The target is the ATP-dependent Clp protease proteolytic subunit: MPIGVPKVPFRNPGEEDAVWVDVYNRLYRERLLFLGQEVDSEISNQLIGLMVYLSIENDTKDLYLFINSPGGWVIPGVAIYDTMQFVQPDVHTICMGLAASMGSFLLAGGEITKRLAFPHARVMIHQPASSFYEAQTGEFILEAEELLKLRESLTRVYVQRTGKPLWVVSEDMERDVFMSATEAQAHGIVDLVAVK

The starting binder is an 80-residue miniprotein: QIILFIGLFVVFPFSDPDDREDIAEDLAEIYDRLEAEGMSPEERRYAEELLEYVRSGDVDDFRAFAEVLDRFLEAVDENQ

Co-folded model of the target and the binder:
């Protein structure tokens, strides 16, 4: 396991030690979902499937999405975000370590009042690199007009979710500046800093 | 608080050394709050065992850590 920033702290059931498979299976049944990697189609489909399944199983109990992610592919990330808005239960988002790019997008996408960062978390709401707007498998490439519409949509979501004016959000998305948990709270990305 | 506690234990073995120190501090603070709220004897037993793993820094024993975590989760379910 590499020393430094975690790359794959969470694993899919069935590909890991039996004990860790049992732990993750129990966590999913307790409505605890984990994004601990770059956002890609596989993790996106798994999270979406779990959110929909758990919502059908019980639509009155909250879901919890733990995030430690540098971001990743935009279309898979938006699919997770849309699913979070679609399902009936509130989705808490909890930043542990890093939430950058699509990771911070999902963090801000949690239910208002239920978005949280641990004290040492770092948050950055920069624009995803343009290569992340493509289909992960290379199945298609967005035309320039569609790329710009998608970028504008992400910006508009941040404006809505943070309550900050467009020029503030636009500047934040163009700069590679990490926020502390307290700064992210002040910026409207999260509602609470944990263990306070 | 229990949900945050669980999340930190899940992430701990896969974190780098600097992050682990921070996680250990957060775990200690959450444990104090959970203790004040009341834990069942089995919840306390396994939480303290997990915290001992955290303090020792023995991360090479992922299976043993996972086994204790599984028992803790079972104890949490039984207390509901």
């Amino acid at each position: 396991m590499p020393i430094g920033v975690p790359k794959v702290p969470f694993r899919n059931p069935g590909e890991e030690d039996a004990v860790w498979v049992d732990v993750y299976n129990r966590l999913y049944r307790e409505r605890l979902l984990f994004l601990g990697q770059e956002v890609d189609s596989e993790i996106s489909n798994q999270l979406i499937g779990l959110m929909v399944y758990l919502s059908i199983e019980n639509d009155t109990k909250d879901l919890y999405l733990f995030i430690n992610s540098p971001g990743g592919w935009v279309i898979p990330g938006v699919a997770i975000y849309d699913t979070m808005q679609f399902v009936q239960p509130d989705v808490h988002t909890i930043c542990m370590g890093l939430a950058a790019s699509m990771g911070s997008f999902l963090l801000a996408g949690g239910e208002i009042t239920k978005r949280l960062a641990f004290p040492h978390a770092r948050v950055m709401i920069h624009q995803p690199a343009s290569s992340f707007y493509e289909a992960q498998t290379g199945e298609f490439i967005l035309e320039a007009e569609e790329l710009l519409k998608l970028r504008e949509s992400l910006t508009r979501v941040y404006v809505q979710r943070t309550g900050k004016p467009l020029w503030v959000v636009s500047e934040d998305m163009e700069r590679d500046v990490f926020m502390s948990a307290t700064e992210a709270q002040a910026h409207g990305i999260v509602d609470l800093v944990a263990v306070k | 608080q229990i949900i945050l506690f669980i999340g930190l234990f899940v992430v701990f073995p896969f974190s780098d050394p600097d992050d682990r120190e921070d996680i250990a501090e957060d775990l200690a603070e959450i444990y104090d709050r959970l203790e004040a709220e009341g834990m069942s004897p089995e919840e306390r037993r396994y939480a303290e065992e997990l915290l001992e793993y955290v303090r020792s820094g023995d991360v090479d024993d992922f299976r043993a850590f996972a086994e204790v975590l599984d028992r803790f989760l079972e104890a949490v379910d039984e207390n509901q």

The site combines a helical stretch of the target, including Trp20, Arg26 and Leu27, with hydrophobic strand residues such as Leu32, Phe34 and Ile94, and loops bearing Phe118, His120 and Val195. The binder meets it with helices 1, 2 and 4. All structures and binding outcomes here are computed, not measured.

What happens when the binder's phenylalanine 62 is changed to glutamine?

The candidate ranks better and becomes the working design. Both side chains, on helix 4, only graze the target's Trp20, so contacts do not explain the gain.

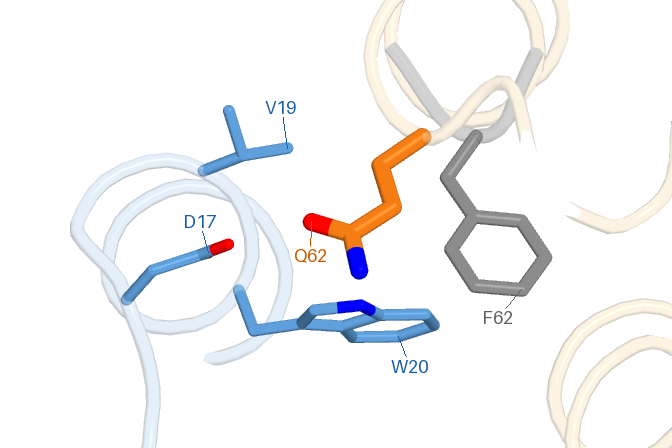
Phenylalanine 62 to glutamine near target Asp17, Val19 and Trp20, with the old side chain gray (overlaid on the new pose), the new one orange and target residues blue. The close-ups each come from a single predicted structure, whose polar contacts are dashed; some don't hold up in repeat predictions, and the text doesn't count them.

How does isoleucine 6 to leucine fare in helix 1?

Predicted affinity falls, and isoleucine stays. Either residue rests against the target's Leu32, and binder Ile30 even gains contact with target Phe118. Isoleucine's branching may simply fit better.

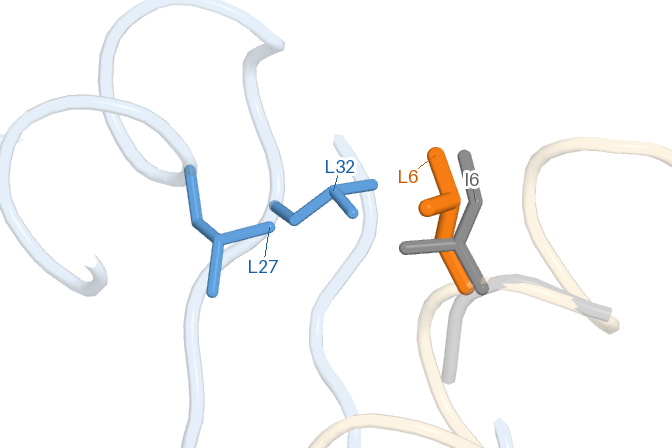
Isoleucine 6 to leucine, with target Leu27 and Leu32.

What about valine 10 to tryptophan, together with phenylalanine 14 to leucine?

The pair ranks far worse and is dropped. Valine sits against target Leu27 and Phe34; tryptophan leaves Leu27 and spreads across Tyr24, Phe34, Phe66 and their neighbors. In the loop after helix 1, leucine loses phenylalanine's hold on target Pro9 and Trp20. The binder shifts, giving up contacts with target Ile94 and Val195. Crowding by tryptophan is plausible, but either mutation could be responsible.

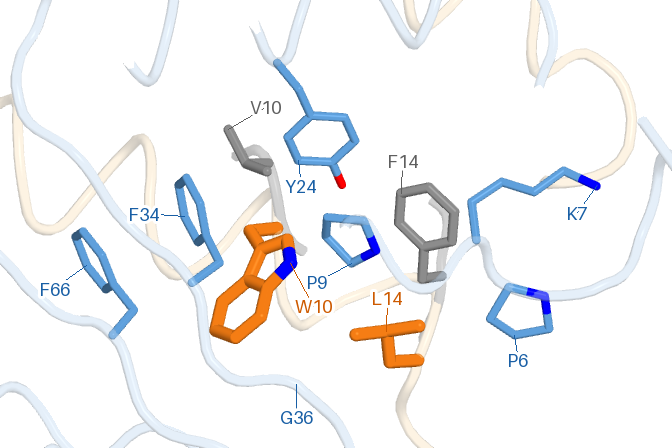
Valine 10 to tryptophan and phenylalanine 14 to leucine, with target residues including Pro9, Tyr24, Phe34 and Phe66.

What comes of leucine 4 to alanine with aspartate 19 to glutamine?

This candidate is predicted to bind more weakly and is set aside. From helix 1, leucine spans the target's Ile94, Leu116 and Phe118, whereas alanine reaches only Phe118. Position 19, on helix 2, goes from no stable contact to brushing target Gly97. Lost hydrophobic burial is the likelier cause, though neither mutation is tried alone.

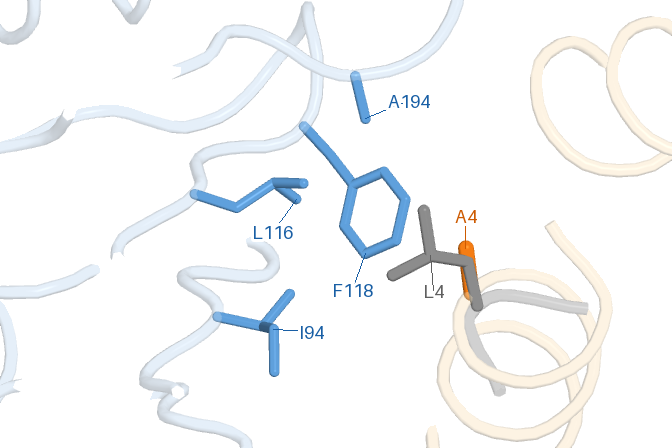
Leucine 4 to alanine, with target Ile94, Leu116, Phe118 and Ala194.

What if aspartate 22 goes to tyrosine and aspartate 70 to leucine?

Predicted affinity rises, and both join the working design. On helix 2, tyrosine lies against the target's His120, where aspartate has no consistent partner in this comparison. On helix 4, leucine trades a salt bridge to target Arg26 for packing against target Asp22 and Val23. Either or both may help by burying more surface.

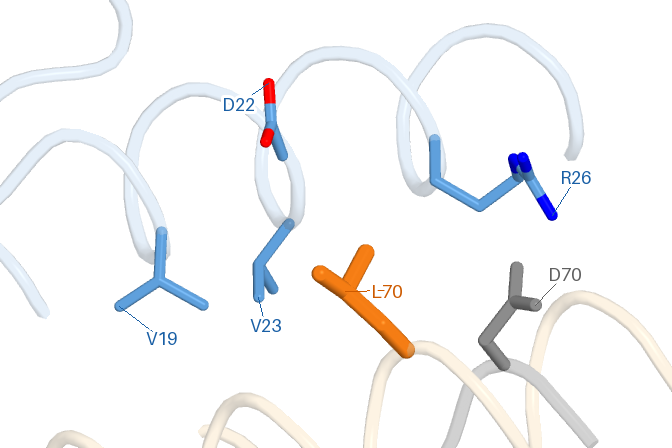
Aspartate 70 to leucine, with target Val19, Asp22, Val23 and Arg26.

How do valine 11 to threonine and glutamate 74 to aspartate work out?

Together they are predicted to strengthen binding, and both are kept. Threonine, in helix 1, retains valine's contact with target Met96 but not with Val5. On helix 4, the shorter aspartate forms a salt bridge with target Arg26, which glutamate merely skims. Binder Gln62 also gains a backbone hydrogen bond with target Trp20, and binder Arg63 pairs with target Asp17. These polar links may explain the gain, but the credit cannot be divided.

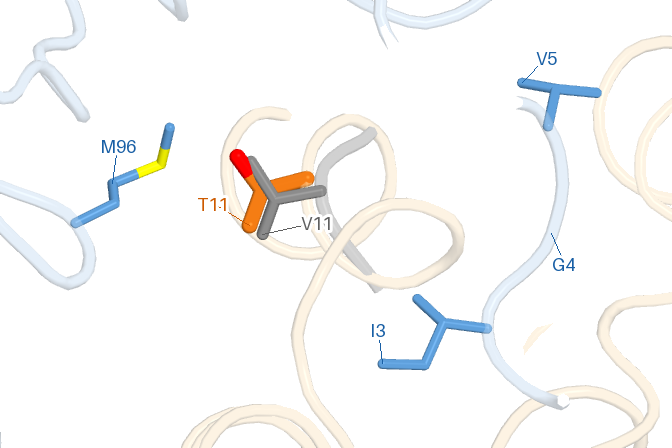
Valine 11 to threonine, with target Val5 and Met96 among the residues drawn.

What does aspartate 61 to asparagine do?

It ranks worse, so aspartate remains. Neither version of this loop residue holds onto the target, yet the binder moves, its Val10 leaving target Tyr24 and its Pro13 leaving target Trp20. The effect appears indirect, perhaps through the start of helix 4.

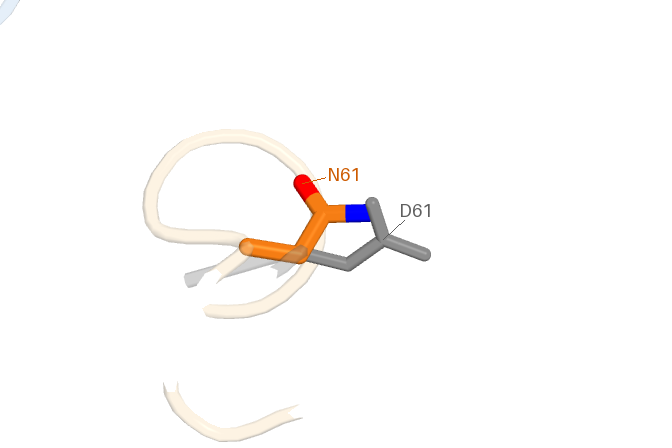
Aspartate 61 to asparagine, with no target residue near enough to draw.

And glutamate 29 to aspartate, on helix 2?

The ranking is about the same, and the working design keeps glutamate. Both acids lean on the target's Val195, suggesting that the extra length matters little.

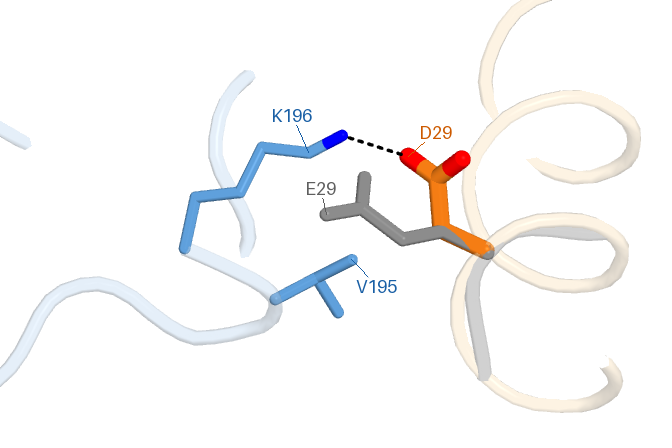
Glutamate 29 to aspartate, with target Val195 and Lys196.

What follows from isoleucine 6 to phenylalanine plus glutamine 62 to arginine?

The combination is predicted to impair binding and is not kept. Phenylalanine adds target Leu27 to the Leu32 contact, and arginine preserves the backbone hydrogen bond with target Trp20, but binder Leu70 loses touch with target Arg26. Given the leucine result, position 6 may be particular about shape, although arginine could also contribute.

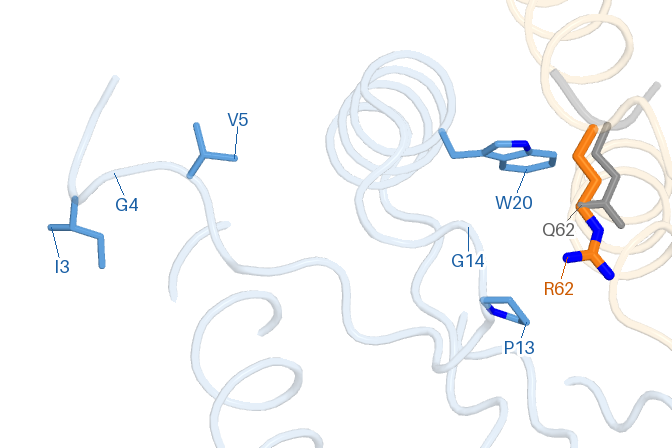
Glutamine 62 to arginine, with target residues including Pro13, Gly14 and Trp20.

How does the binder respond to proline 13 to tyrosine and leucine 70 to arginine?

Predicted affinity falls steeply, and both are discarded. Tyrosine meets target Trp20 as proline does, though it may loosen the loop. Leucine nestles against target Asp22, Val23 and Arg26, while arginine only skims the first two. The salt bridge from binder Asp19 to target Arg122 also disappears. A positive charge near Arg26 is a plausible cost, but it is not tested alone.

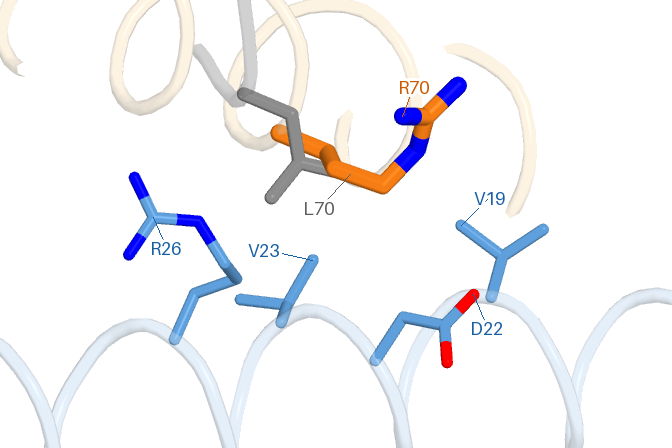
Leucine 70 to arginine, with target Val19, Asp22, Val23 and Arg26.

What about glutamate 25 to alanine alongside arginine 63 to phenylalanine?

The candidate ranks worse and is left behind. Alanine gives up a faint contact between helix 2 and target His120. Phenylalanine still touches target Val19, but replaces the salt bridge to Asp17 with contacts to Glu15 and Glu16. An oily ring may suit that acidic loop poorly, though binder Asp19 also loses its bridge to target Arg122.

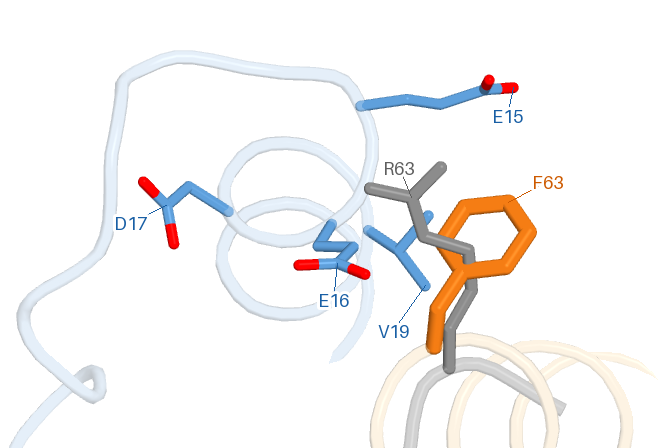
Arginine 63 to phenylalanine, with target Glu15, Glu16, Asp17 and Val19.

What happens with phenylalanine 14 to methionine and arginine 63 to asparagine?

Predicted binding is essentially unchanged, and the working design stands. Methionine abandons target Pro13, Gly14 and Trp20 and just reaches Tyr24. Asparagine loses the bridge to target Asp17, only grazing Val19 and Trp20. The lost contacts may be dispensable, or offset as binder Asp26 meets target Phe118.

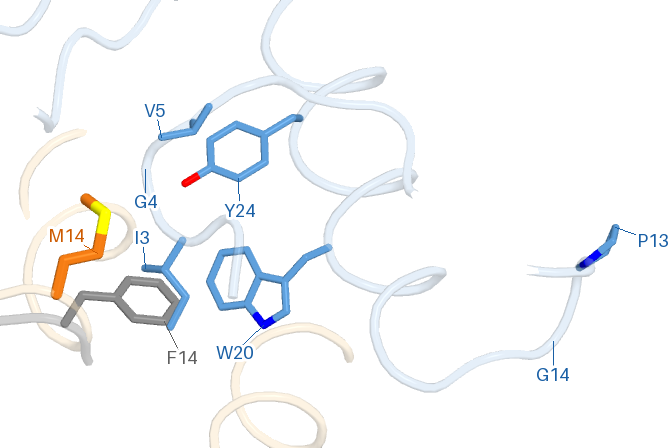
Phenylalanine 14 to methionine, with target residues including Pro13, Gly14, Trp20 and Tyr24.

Where does tyrosine 22 to phenylalanine lead?

It is predicted to weaken binding, so tyrosine stays. Both rings lie against target His120, but binder Asp19 loses target Arg122, and binder Phe14 and Arg63 shed contacts too. The hydroxyl seems to matter, though no direct partner explains why.

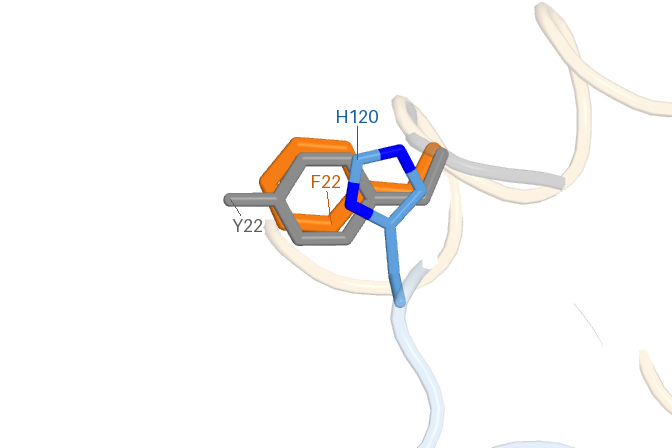
Tyrosine 22 to phenylalanine, with target His120.

What is the effect of glutamate 25 to lysine with leucine 73 to arginine?

The candidate is predicted to bind much more weakly and is rejected. Lysine makes fuller contact with target His120. On helix 4, arginine gains a salt bridge to target Glu30, but forfeits leucine's packing against Arg26 and Leu27 and brings its charge close to Arg26. The binder shifts, with helix 1 losing target Leu32 and Tyr64. Repulsion and lost packing are likely causes, though lysine may share the blame.

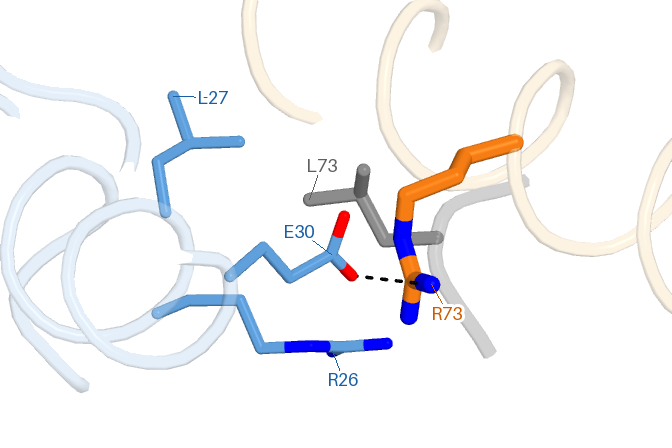
Leucine 73 to arginine, with target Arg26, Leu27 and Glu30.

What results from glycine 7 to aspartate and leucine 69 to phenylalanine?

The pair ranks far worse and is not adopted. Glycine, in helix 1, lightly contacts target Phe34, Phe66 and Met96, while leucine, in helix 4, rests on target Trp20. With the mutations, no reliable bound arrangement emerges, so new contacts cannot be read. A charge forced against a hydrophobic surface, an oversized ring, or both could be responsible.

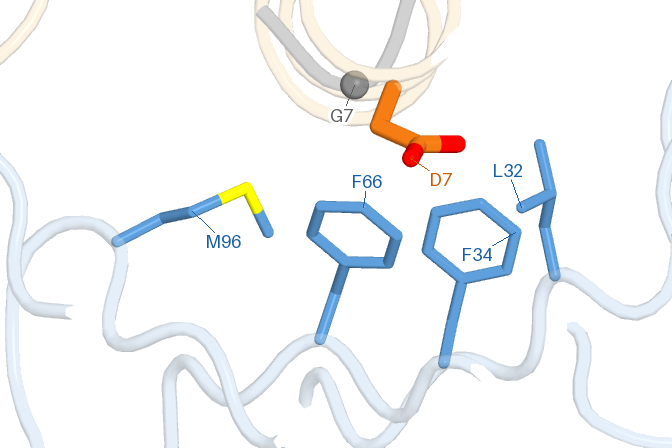
Glycine 7 to aspartate, with target Leu32, Phe34, Phe66 and Met96.

The best design overall carries Thr11, Tyr22, Gln62, Leu70 and Asp74. It ranks far better than the start, with a confidently predicted interface: QIILFIGLFVTFPFSDPDDREYIAEDLAEIYDRLEAEGMSPEERRYAEELLEYVRSGDVDDQRAFAEVLLRFLDAVDENQ

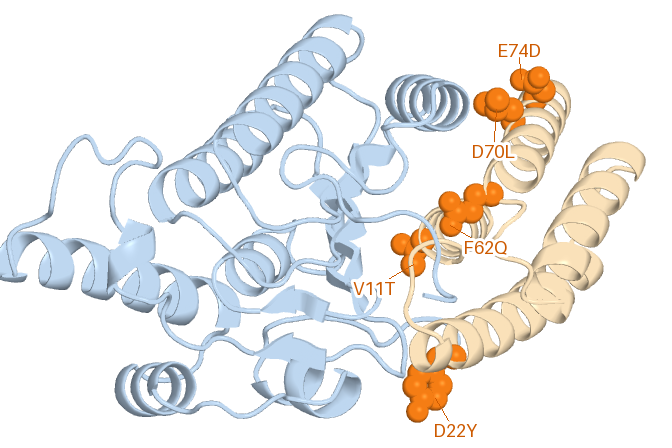
The final complex, with the target pale blue, the binder pale orange and the changed side chains as orange spheres.

What does this target want from a binder?

The predictions favor a closely fitted, hydrophobic helix 1: Ile3 and Ile6 on target Leu32, Leu4 across target Ile94, Leu116 and Phe118, a compact Val10 by target Phe34, and tiny Gly7 between them. On helix 2, they favor tyrosine over phenylalanine against target His120. On helix 4, they favor leucines at 69, 70 and 73 along the target's Trp20 to Leu27 stretch, Asp74 paired with target Arg26, and glutamine over phenylalanine at 62. Several of these preferences rest on paired mutations and remain tentative.

The predictions argue against positive charge near target Arg26, added bulk or charge at binder positions 7 and 10, shrinking Leu4, and replacing Asp61 with asparagine. Extra contacts offer little promise when the binder must shift to make them.